Mutating a nanobody against the toxin RelE

Target, addiction module toxin RelE from unclassified Candidatus Peregrinibacteria: MMQILITRYFLQQAKKLKRKFPHLKEDLIKNLESFVPGNEIHIKKSIFKIRIKSQDLNKGKSGGLRSYVYLYQQKNLIIPICIYFKSEQESITEKVLDFHSKKTLEEIITKIAG

Starting nanobody, numbered sequentially along the chain: EVQLVESGGGLVQAGGSLRLSCAASGSTSNYIVMGWYRQAPGKQRVVVASIIFGVIPIYSNSVKGRFTISRDNAKNTVYLQMNSLKPEDTAVYYCWLAENFPTNYWGQGTQVTVSS

A model of the two together, with the target as the first chain:
């Protein structure tokens, strides 16, 4: 059973996209629940780059939402790290990904501890 | 039932080193996070270093470059190597583990005292 953990840090990123993607939350959850590791781009240990199919976007080869996620398979846990609209930004650098990853994991650790 | 036992604390002069150990019993190595918090006198408990998802180390800015967290899967033990110790590192250091959401466990703490 896949568990999805969404941080407040990620929600702040998603909020910036809500104007263009009013159904983003619904689409994100649907895409994360159907996640299959073999079909996605593996970036580095436990991090995958995925395409978010959006009902608010008809298409375009350069269009679409992208998200980086942690997958902890032993616990069936998936955690989105960041999200961006590809036509505004082709990709993110490793340094920017590391920053998002650190912020995400720090929030998770703090919430669990309590 | 998970139990955490810290060891390795003590008194050390500034610039010195200590290695803390935390042995977990009653837990598998498939924890979500295991790591260290510390609490200085009169202050709130704060994170020092953690291993999340068994492989990703995360450090607070105050210890980055000086402290190294590591793991021995065979012994279900996490270590904190503390180098270049400063008096402001003086605190009770607590081992901490979260095996599944929302359950977490804390050790009793081990005192680290860094003198000038």
């Amino acid at each position: 059973m896949m568990q999805i953990l969404i941080t407040r840090y990620f929600l702040q990123q998603a909020k910036k996209l809500k104007r263009k993607f009013p159904h983003l939350k619904e689409d994100l959850i649907k895409n994360l629940e159907s996640f299959v590791p073999g079909n996605e781009i593996h970036i580095k240990k436990s991090i995958f780059k995925i395409r978010i199919k959006s009902q608010d976007l008809n298409k375009g080869k350069s269009g679409g939402l992208r998200s980086y996620v942690y997958l902890y398979q032993q616990k069936n846990l998936i955690i989105p790290i960041c999200i961006y609209f590809k036509s505004e930004q082709e990709s993110i650098t490793e340094k920017v990904l590391d920053f998002h990853s650190k912020k995400t994991l720090e929030e998770i650790i703090t919430k669990i501890a309590g | 039932e998970v139990q955490l036992v810290e060891s390795g604390g003590g008194l050390v002069q500034a610039g010195g080193s200590l290695r803390l150990s935390c042995a977990a019993s009653g837990s598998t190595s498939n924890y979500i996070v295991m790591g260290w918090y510390r609490q200085a006198p009169g202050k709130q408990r704060v994170v020092v270093a953690s291993i999340i998802f068994g492989v990703i180390p995360i450090y607070s800015n105050s210890v980055k470059g000086r402290f190294t967290i590591s793991r021995d899967n065979a012994k279900n033990t996490v270590y904190l190597q503390m180098n270049s110790l400063k008096p402001e590192d003086t605190a009770v250091y607590y081992c901490w583990l979260a095996e599944n959401f929302p359950t977490n466990y804390w050790g009793q703490g081990t005192q680290v005292t860094v003198s000038s």

All structures and binding effects here are computed, and only experiments could confirm them.

Round 1. Y31->A + V55->D is evaluated for binding, and the predicted call is unfavorable. In the parent, CDR1 residue Y31 makes a backbone hydrogen bond to target Y72, and CDR2 residue V55 rests against target K45. The mutant cannot be placed reliably, so contacts offer no explanation. The starting design stays.

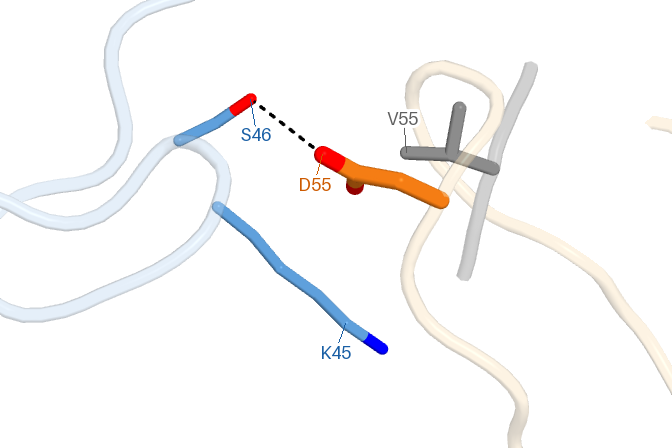
V55->D near target K45 and S46, with the old side chain gray, the new one orange and target residues blue. Here and below, any dashes link polar atoms that lie close in one sampled model; the text follows the consensus of the predictions, so the two can differ.

Round 2. After N30->S + F53->L, the binder is predicted to bind more loosely. N30 in CDR1 meets target Q74 and K75, while F53 in CDR2 lies against target Y70, Y72, I79 and L105. Leucine may cover that hydrophobic patch less well than a ring, but the mutant's pose is uncertain. Both mutations are dropped.

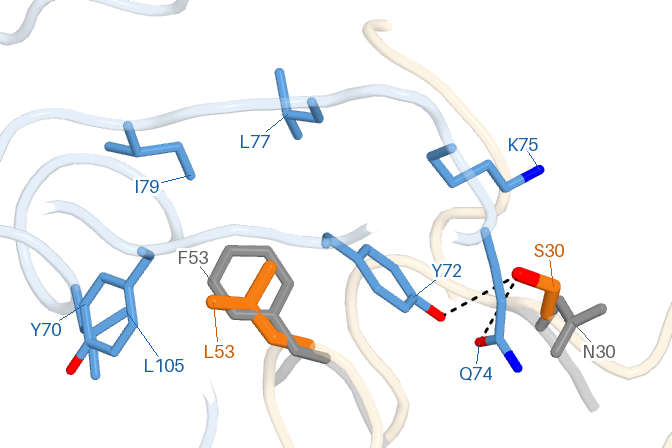
F53->L + N30->S with target Y70, Y72, Q74, K75, I79 and L105.

Round 3. Status of I32->L + V55->D: predicted affinity improves over the parent. In CDR1, I32 only grazes the target, whereas L32 settles against target Y72 and I112, perhaps because leucine branches farther from the backbone. D55 brings a complementary charge near target K45, though contact is faint. Binder I52 and F53 also extend their packing. This becomes the parent.

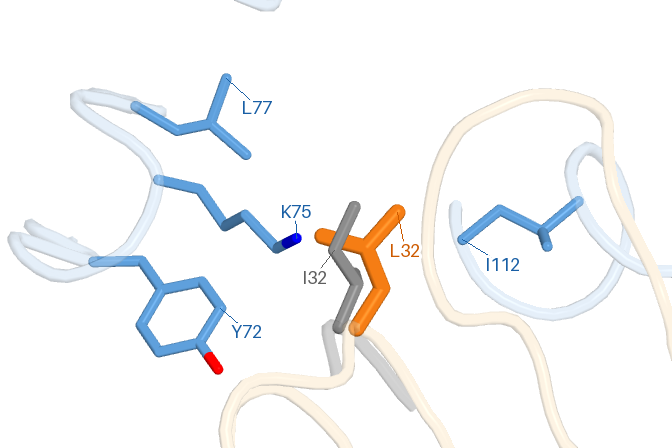
I32->L with target Y72, K75, L77 and I112.

Round 4. Upon G54->L + E99->D, the complex is predicted to form much less readily. G54 in CDR2 skims target Y72, and E99 in CDR3 makes a backbone hydrogen bond to target K75. The loop may need glycine's small size or flexibility, but no dependable pose emerges to test this. The parent stands.

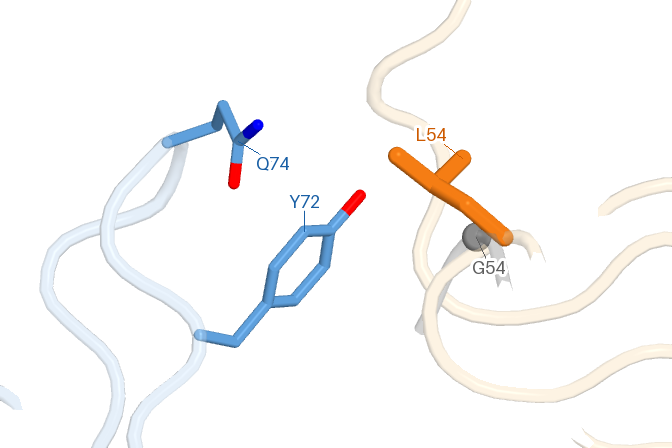
G54->L beside target Y72 and Q74.

Round 5. Engineered into the parent, V33->I + F101->L + P102->N tightens predicted binding. CDR1 position 33 shifts from target I112 to I109, staying on the hydrophobic face of a helix. In CDR3, L101 keeps phenylalanine's contact with target I112, and position 102 remains unengaged. Binder N61 gains a hydrogen bond to target K102, but L32 and I52 lose some packing, leaving the cause unclear. All three carry forward.

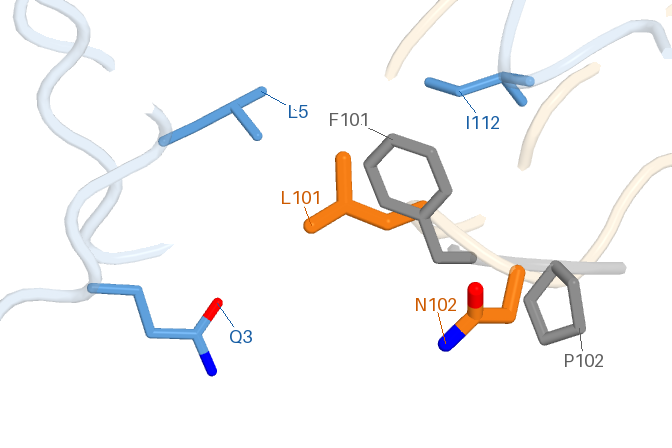
F101->L + P102->N with target Q3, L5 and I112.

Round 6. When introduced into this binder, Y31->A + M34->V improves predicted binding. A31 keeps the backbone hydrogen bond to target Y72, which needs no ring, and neither residue at 34 holds a lasting contact. Binder S29 and N30 gain hydrogen bonds to target Q74, and I33 reaches target I112, although N100 loses its bond to target K75. CDR1 may be better seated. Both are kept.

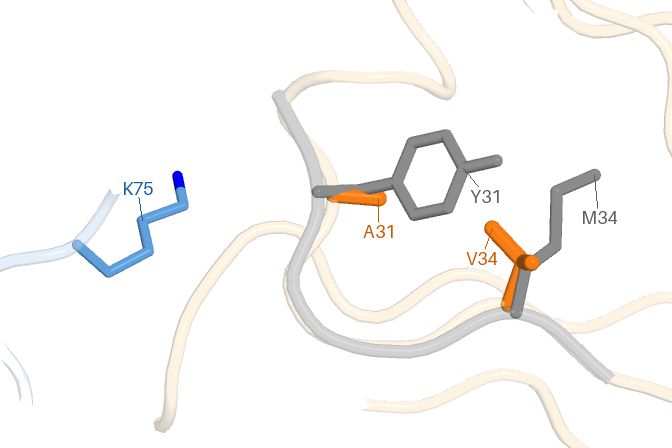
Y31->A + M34->V with target K75.

Round 7. W96->V + E99->Y is evaluated, and the computed call is unfavorable. W96 in CDR3 spans target I109, I112 and A113, whereas valine scarcely reaches I112. Y99 loses the backbone bond to target K75. Framework residues Y37 and V47 gain contacts with the helix, apparently without replacing the broad indole. The parent is unchanged.

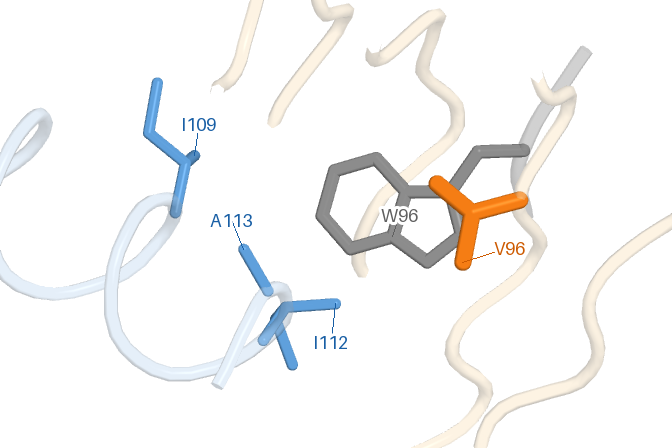
W96->V facing target I109, I112 and A113.

Round 8. After F53->D + I58->L, the binder is expected to bind far more loosely. D53 hydrogen-bonds to target S46 and still meets Y72, but gives up target Y70, L77, I79 and L105. In CDR2, L58 keeps target L105 and trades I109 for K102. Replacing a ring with a charge at a hydrophobic patch is the probable cost. Neither is kept.

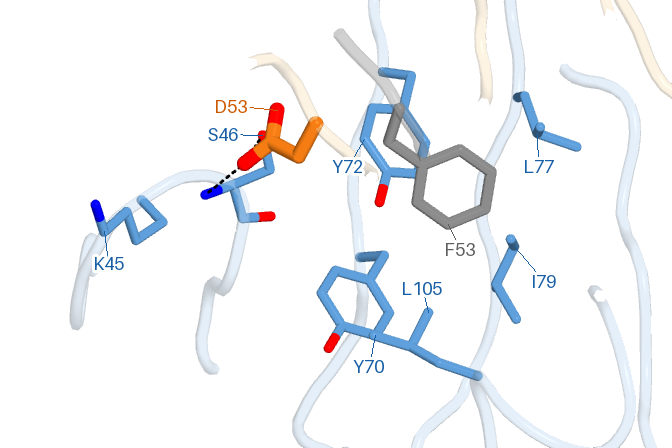
F53->D with target S46, Y70, Y72, L77, I79 and L105.

Round 9. Status of E99->Y + N104->M: predicted affinity falls below the parent's. This time Y99 retains the backbone bond to target K75. N104 in CDR3 hydrogen-bonds to the backbone of target I112, which methionine's side chain cannot do, and M104 touches target A113 instead. Binder W96 also loses target I112. A polar anchor seems useful here, and the parent stays.

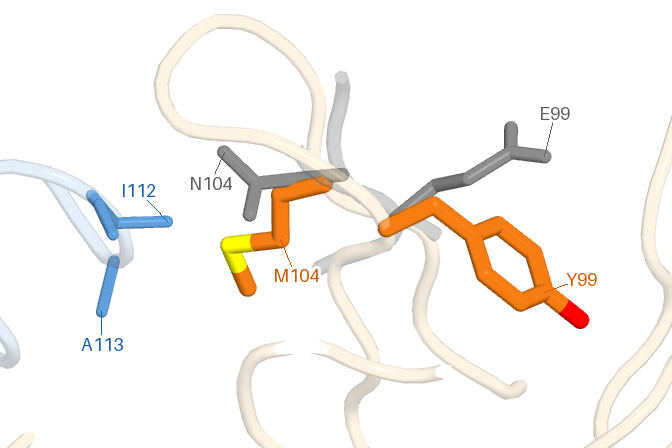
N104->M + E99->Y with target I112 and A113.

Round 10. Upon F53->V + N104->Y, the complex is predicted to form less readily. Of the patch that F53 covers, V53 retains only target Y72. Y104 lies against target I112 without the hydrogen bond. Either loss could matter, and valine's reduced reach suggests that position 53 needs size as well as hydrophobicity. Both are discarded.

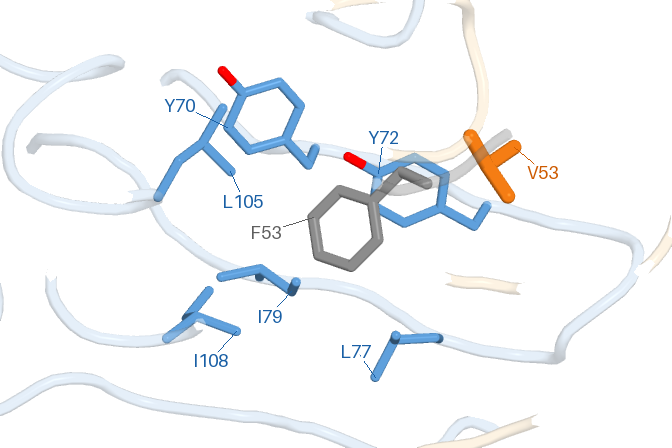
F53->V with target Y70, Y72, L77, I79 and L105.

Round 11. Engineered into the parent, L32->F + W96->L loosens predicted binding. F32 keeps target Y72 and adds L77 and I108, but L96 holds only target I112, losing I109 and A113. Binder S29 and N30 also lose backbone bonds. As in round 7, a smaller aliphatic residue appears to be a poor substitute for tryptophan. The parent stands.

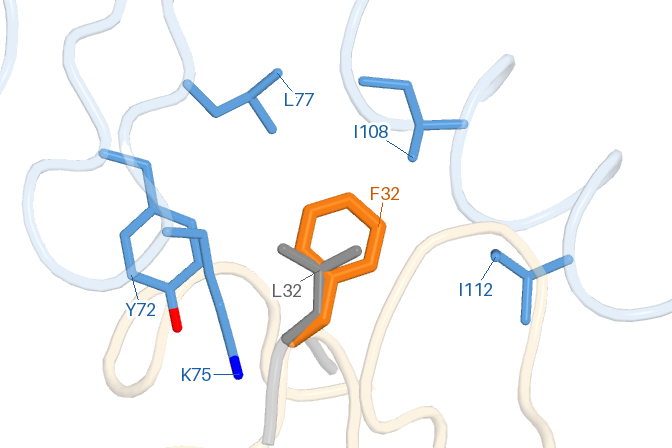
L32->F with target Y72, L77, I108 and I112.

Round 12. When introduced together, I33->K + D55->K + N104->S severely impairs predicted binding. In the parent, I33 nestles against target I109 and I112, D55 now forms a salt bridge with target K45, and N104 bonds to target I112. The mutant has no trustworthy pose, but lysines would plausibly suit neither the hydrophobic helix nor the positive K45. None is kept.

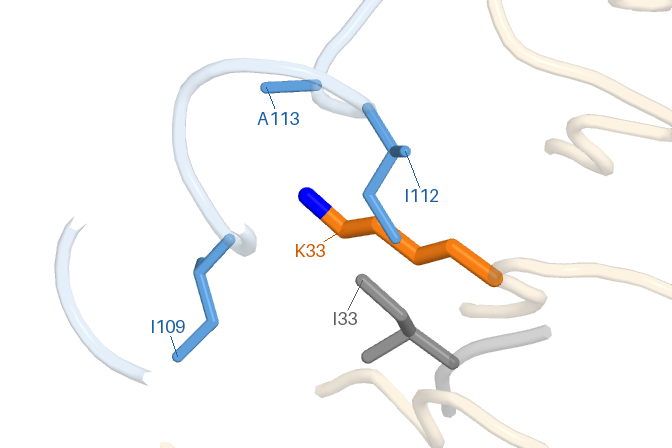
I33->K facing target I109, I112 and A113.

Round 13. D55->G + I56->F + E99->G is evaluated, and the predicted call is strongly unfavorable. G55 exchanges the salt bridge for a backbone bond to target Y70. In CDR2, I56 sits against target Y70 and L105, whereas the bulkier F56 makes only glancing contacts. G99 retains the backbone bond to target K75. Lost charge pairing, poorer packing and floppier loops could all contribute. The parent stays.

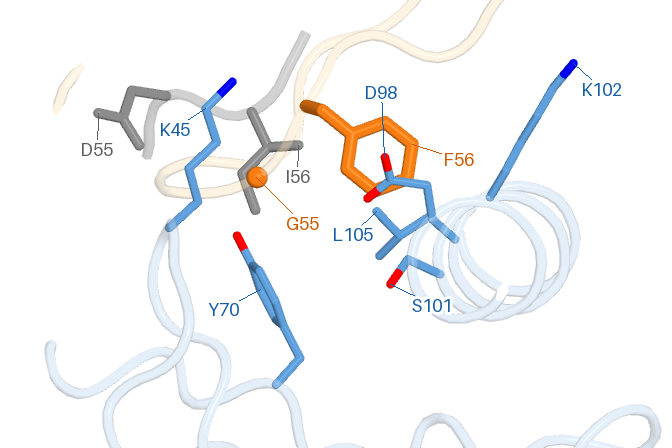
I56->F + D55->G with target K45, Y70, K102 and L105.

Round 14. After I56->T + P57->E, the binder is predicted to bind more tightly. T56 keeps target L105 but releases Y70, and CDR2 position 57 has no persistent contact before or after. Neighboring D55 gains hydrogen bonds to target K45 and S46, while I52 loses some packing. A smaller residue and the removal of proline may let the loop position its aspartate better. This is the new parent.

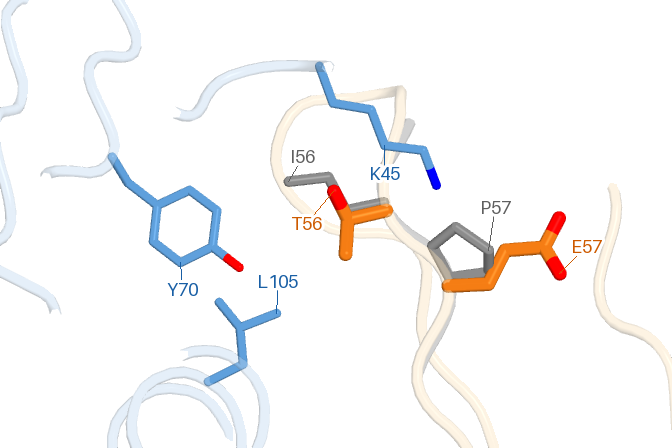
I56->T + P57->E with target K45, Y70 and L105.

Round 15. Status of T28->I + S50->Y: predicted affinity rises above the parent's. In CDR2, S50 hardly reaches target I109, while Y50 lies against it, plausibly filling a gap. CDR1 position 28 stays out of steady contact. Binder N30 and A31 gain backbone bonds to target Y72, as the bonds to target Q74 and the contact of I58 with target I109 disappear. Both carry forward.

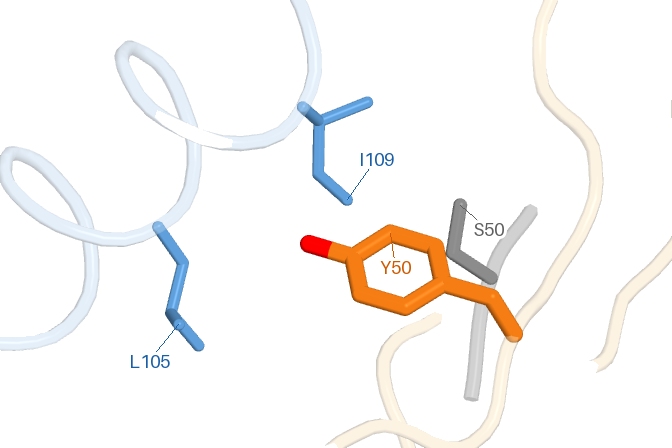
S50->Y with target L105 and I109.

Round 16. Upon E99->D + L101->W, the complex is predicted to form less readily. D99 adds a salt bridge to its backbone bond with target K75. W101 keeps leucine's contacts with target L77 and I112 and adds L5, I79 and I108. These richer contacts do not explain the decline. The parent is retained.

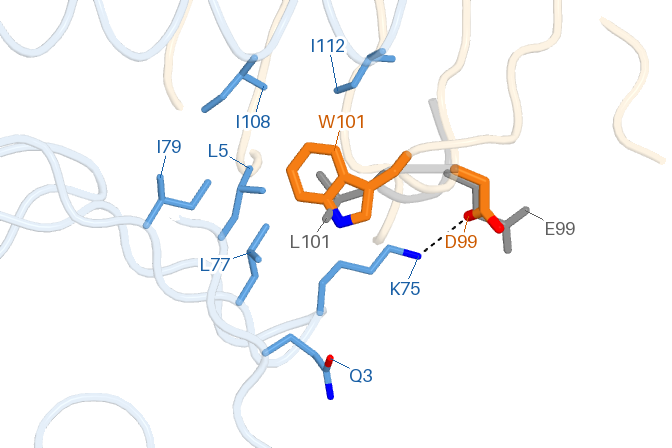
L101->W + E99->D with target L5, K75, L77, I79, I108 and I112.

Round 17. Engineered into the parent, F53->L + D55->A greatly loosens predicted binding. L53 preserves the hydrophobic contacts, losing only target S46. A55 forfeits the hydrogen bonds to target K45 and S46. That polar network looks the likelier cause, although F53->L also appears in the unfavorable round 2. Both are dropped.

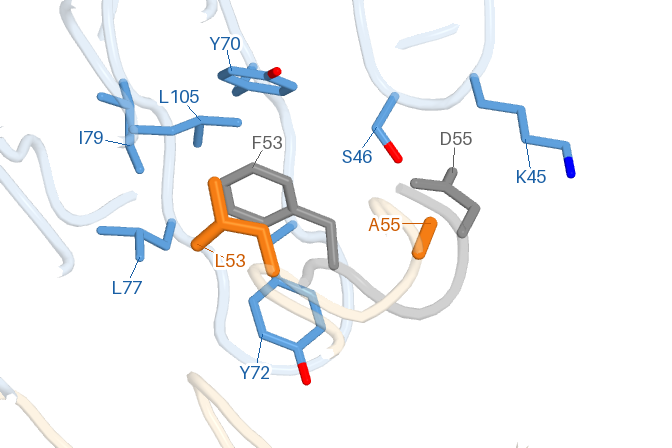
F53->L + D55->A with target K45, S46, Y70, Y72, I79 and L105.

Round 18. When introduced into this binder, N30->Q + Y50->I has little effect on predicted binding. Q30 keeps the backbone bond to target Y72 and the contact with Q74. I50 meets target I109 as tyrosine does, suggesting that nonpolar bulk suffices there. Binder L32 and I58 gain some packing, but the parent stays.

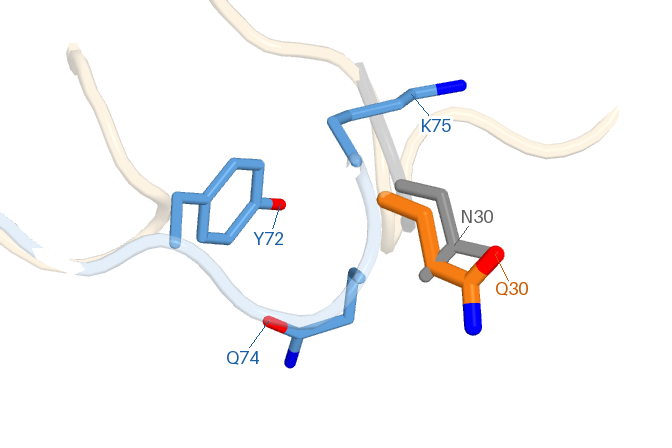
N30->Q with target Y72, Q74 and K75.

Round 19. G54->K + D55->Y is evaluated, and the computed call is unfavorable. K54 makes fuller contact with target Y72 than glycine does. Y55 still leans on target K45 but loses the hydrogen bonds to K45 and S46, for which extra packing apparently cannot compensate. Neither is kept.

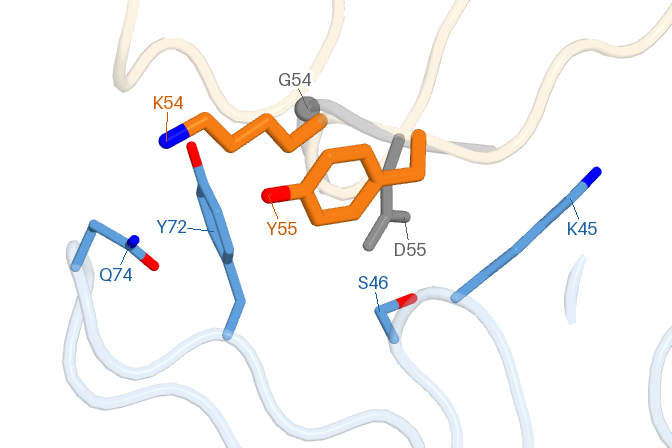
D55->Y + G54->K with target K45, S46, Y72 and Q74.

The best design comes from round 15, with a confidently modelled interface and far better predicted binding than the start: EVQLVESGGGLVQAGGSLRLSCAASGSISNALIVGWYRQAPGKQRVVVAYIIFGDTEIYSNSVKGRFTISRDNAKNTVYLQMNSLKPEDTAVYYCWLAENLNTNYWGQGTQVTVSS

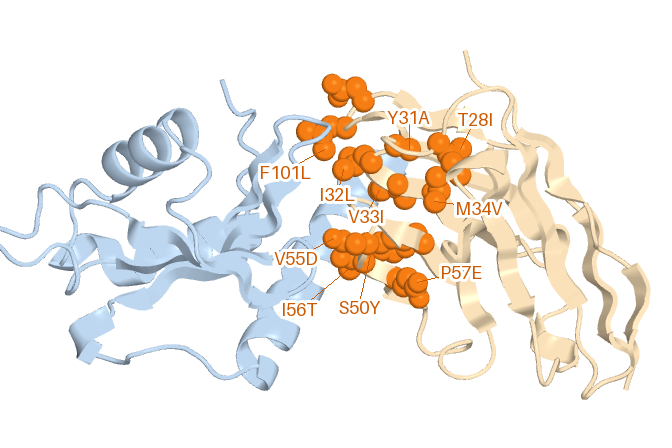
The final complex, with the target pale blue, the binder pale orange and side chains that differ from the start as orange spheres.

For this target, the predictions favor broad hydrophobic coverage with polar anchors, though mutations always come in groups, so single-position preferences are inferences. The binder's F53 covers target Y70, Y72, I79 and L105, and its W96 covers target I109 and A113; both seem to need a large aromatic side chain. Around them, the models favor aliphatic residues at binder L32, I33, I52, I58 and L101, and tyrosine or isoleucine at 50.

The favored anchors are binder D55, at target K45 and S46, and binder N104, at the backbone of target I112. Binder positions 30 and 31 bond to target Y72 through their backbones and tolerate some side-chain change. Binder E99 also bonds through its backbone, to target K75, yet every variant replacing it fares worse.

The predictions argue against shrinking the binder's F53 or W96, placing charges against the hydrophobic surface, replacing D55 or N104, and adding bulk at 54 or 56. More contacts alone do not ensure better predicted binding.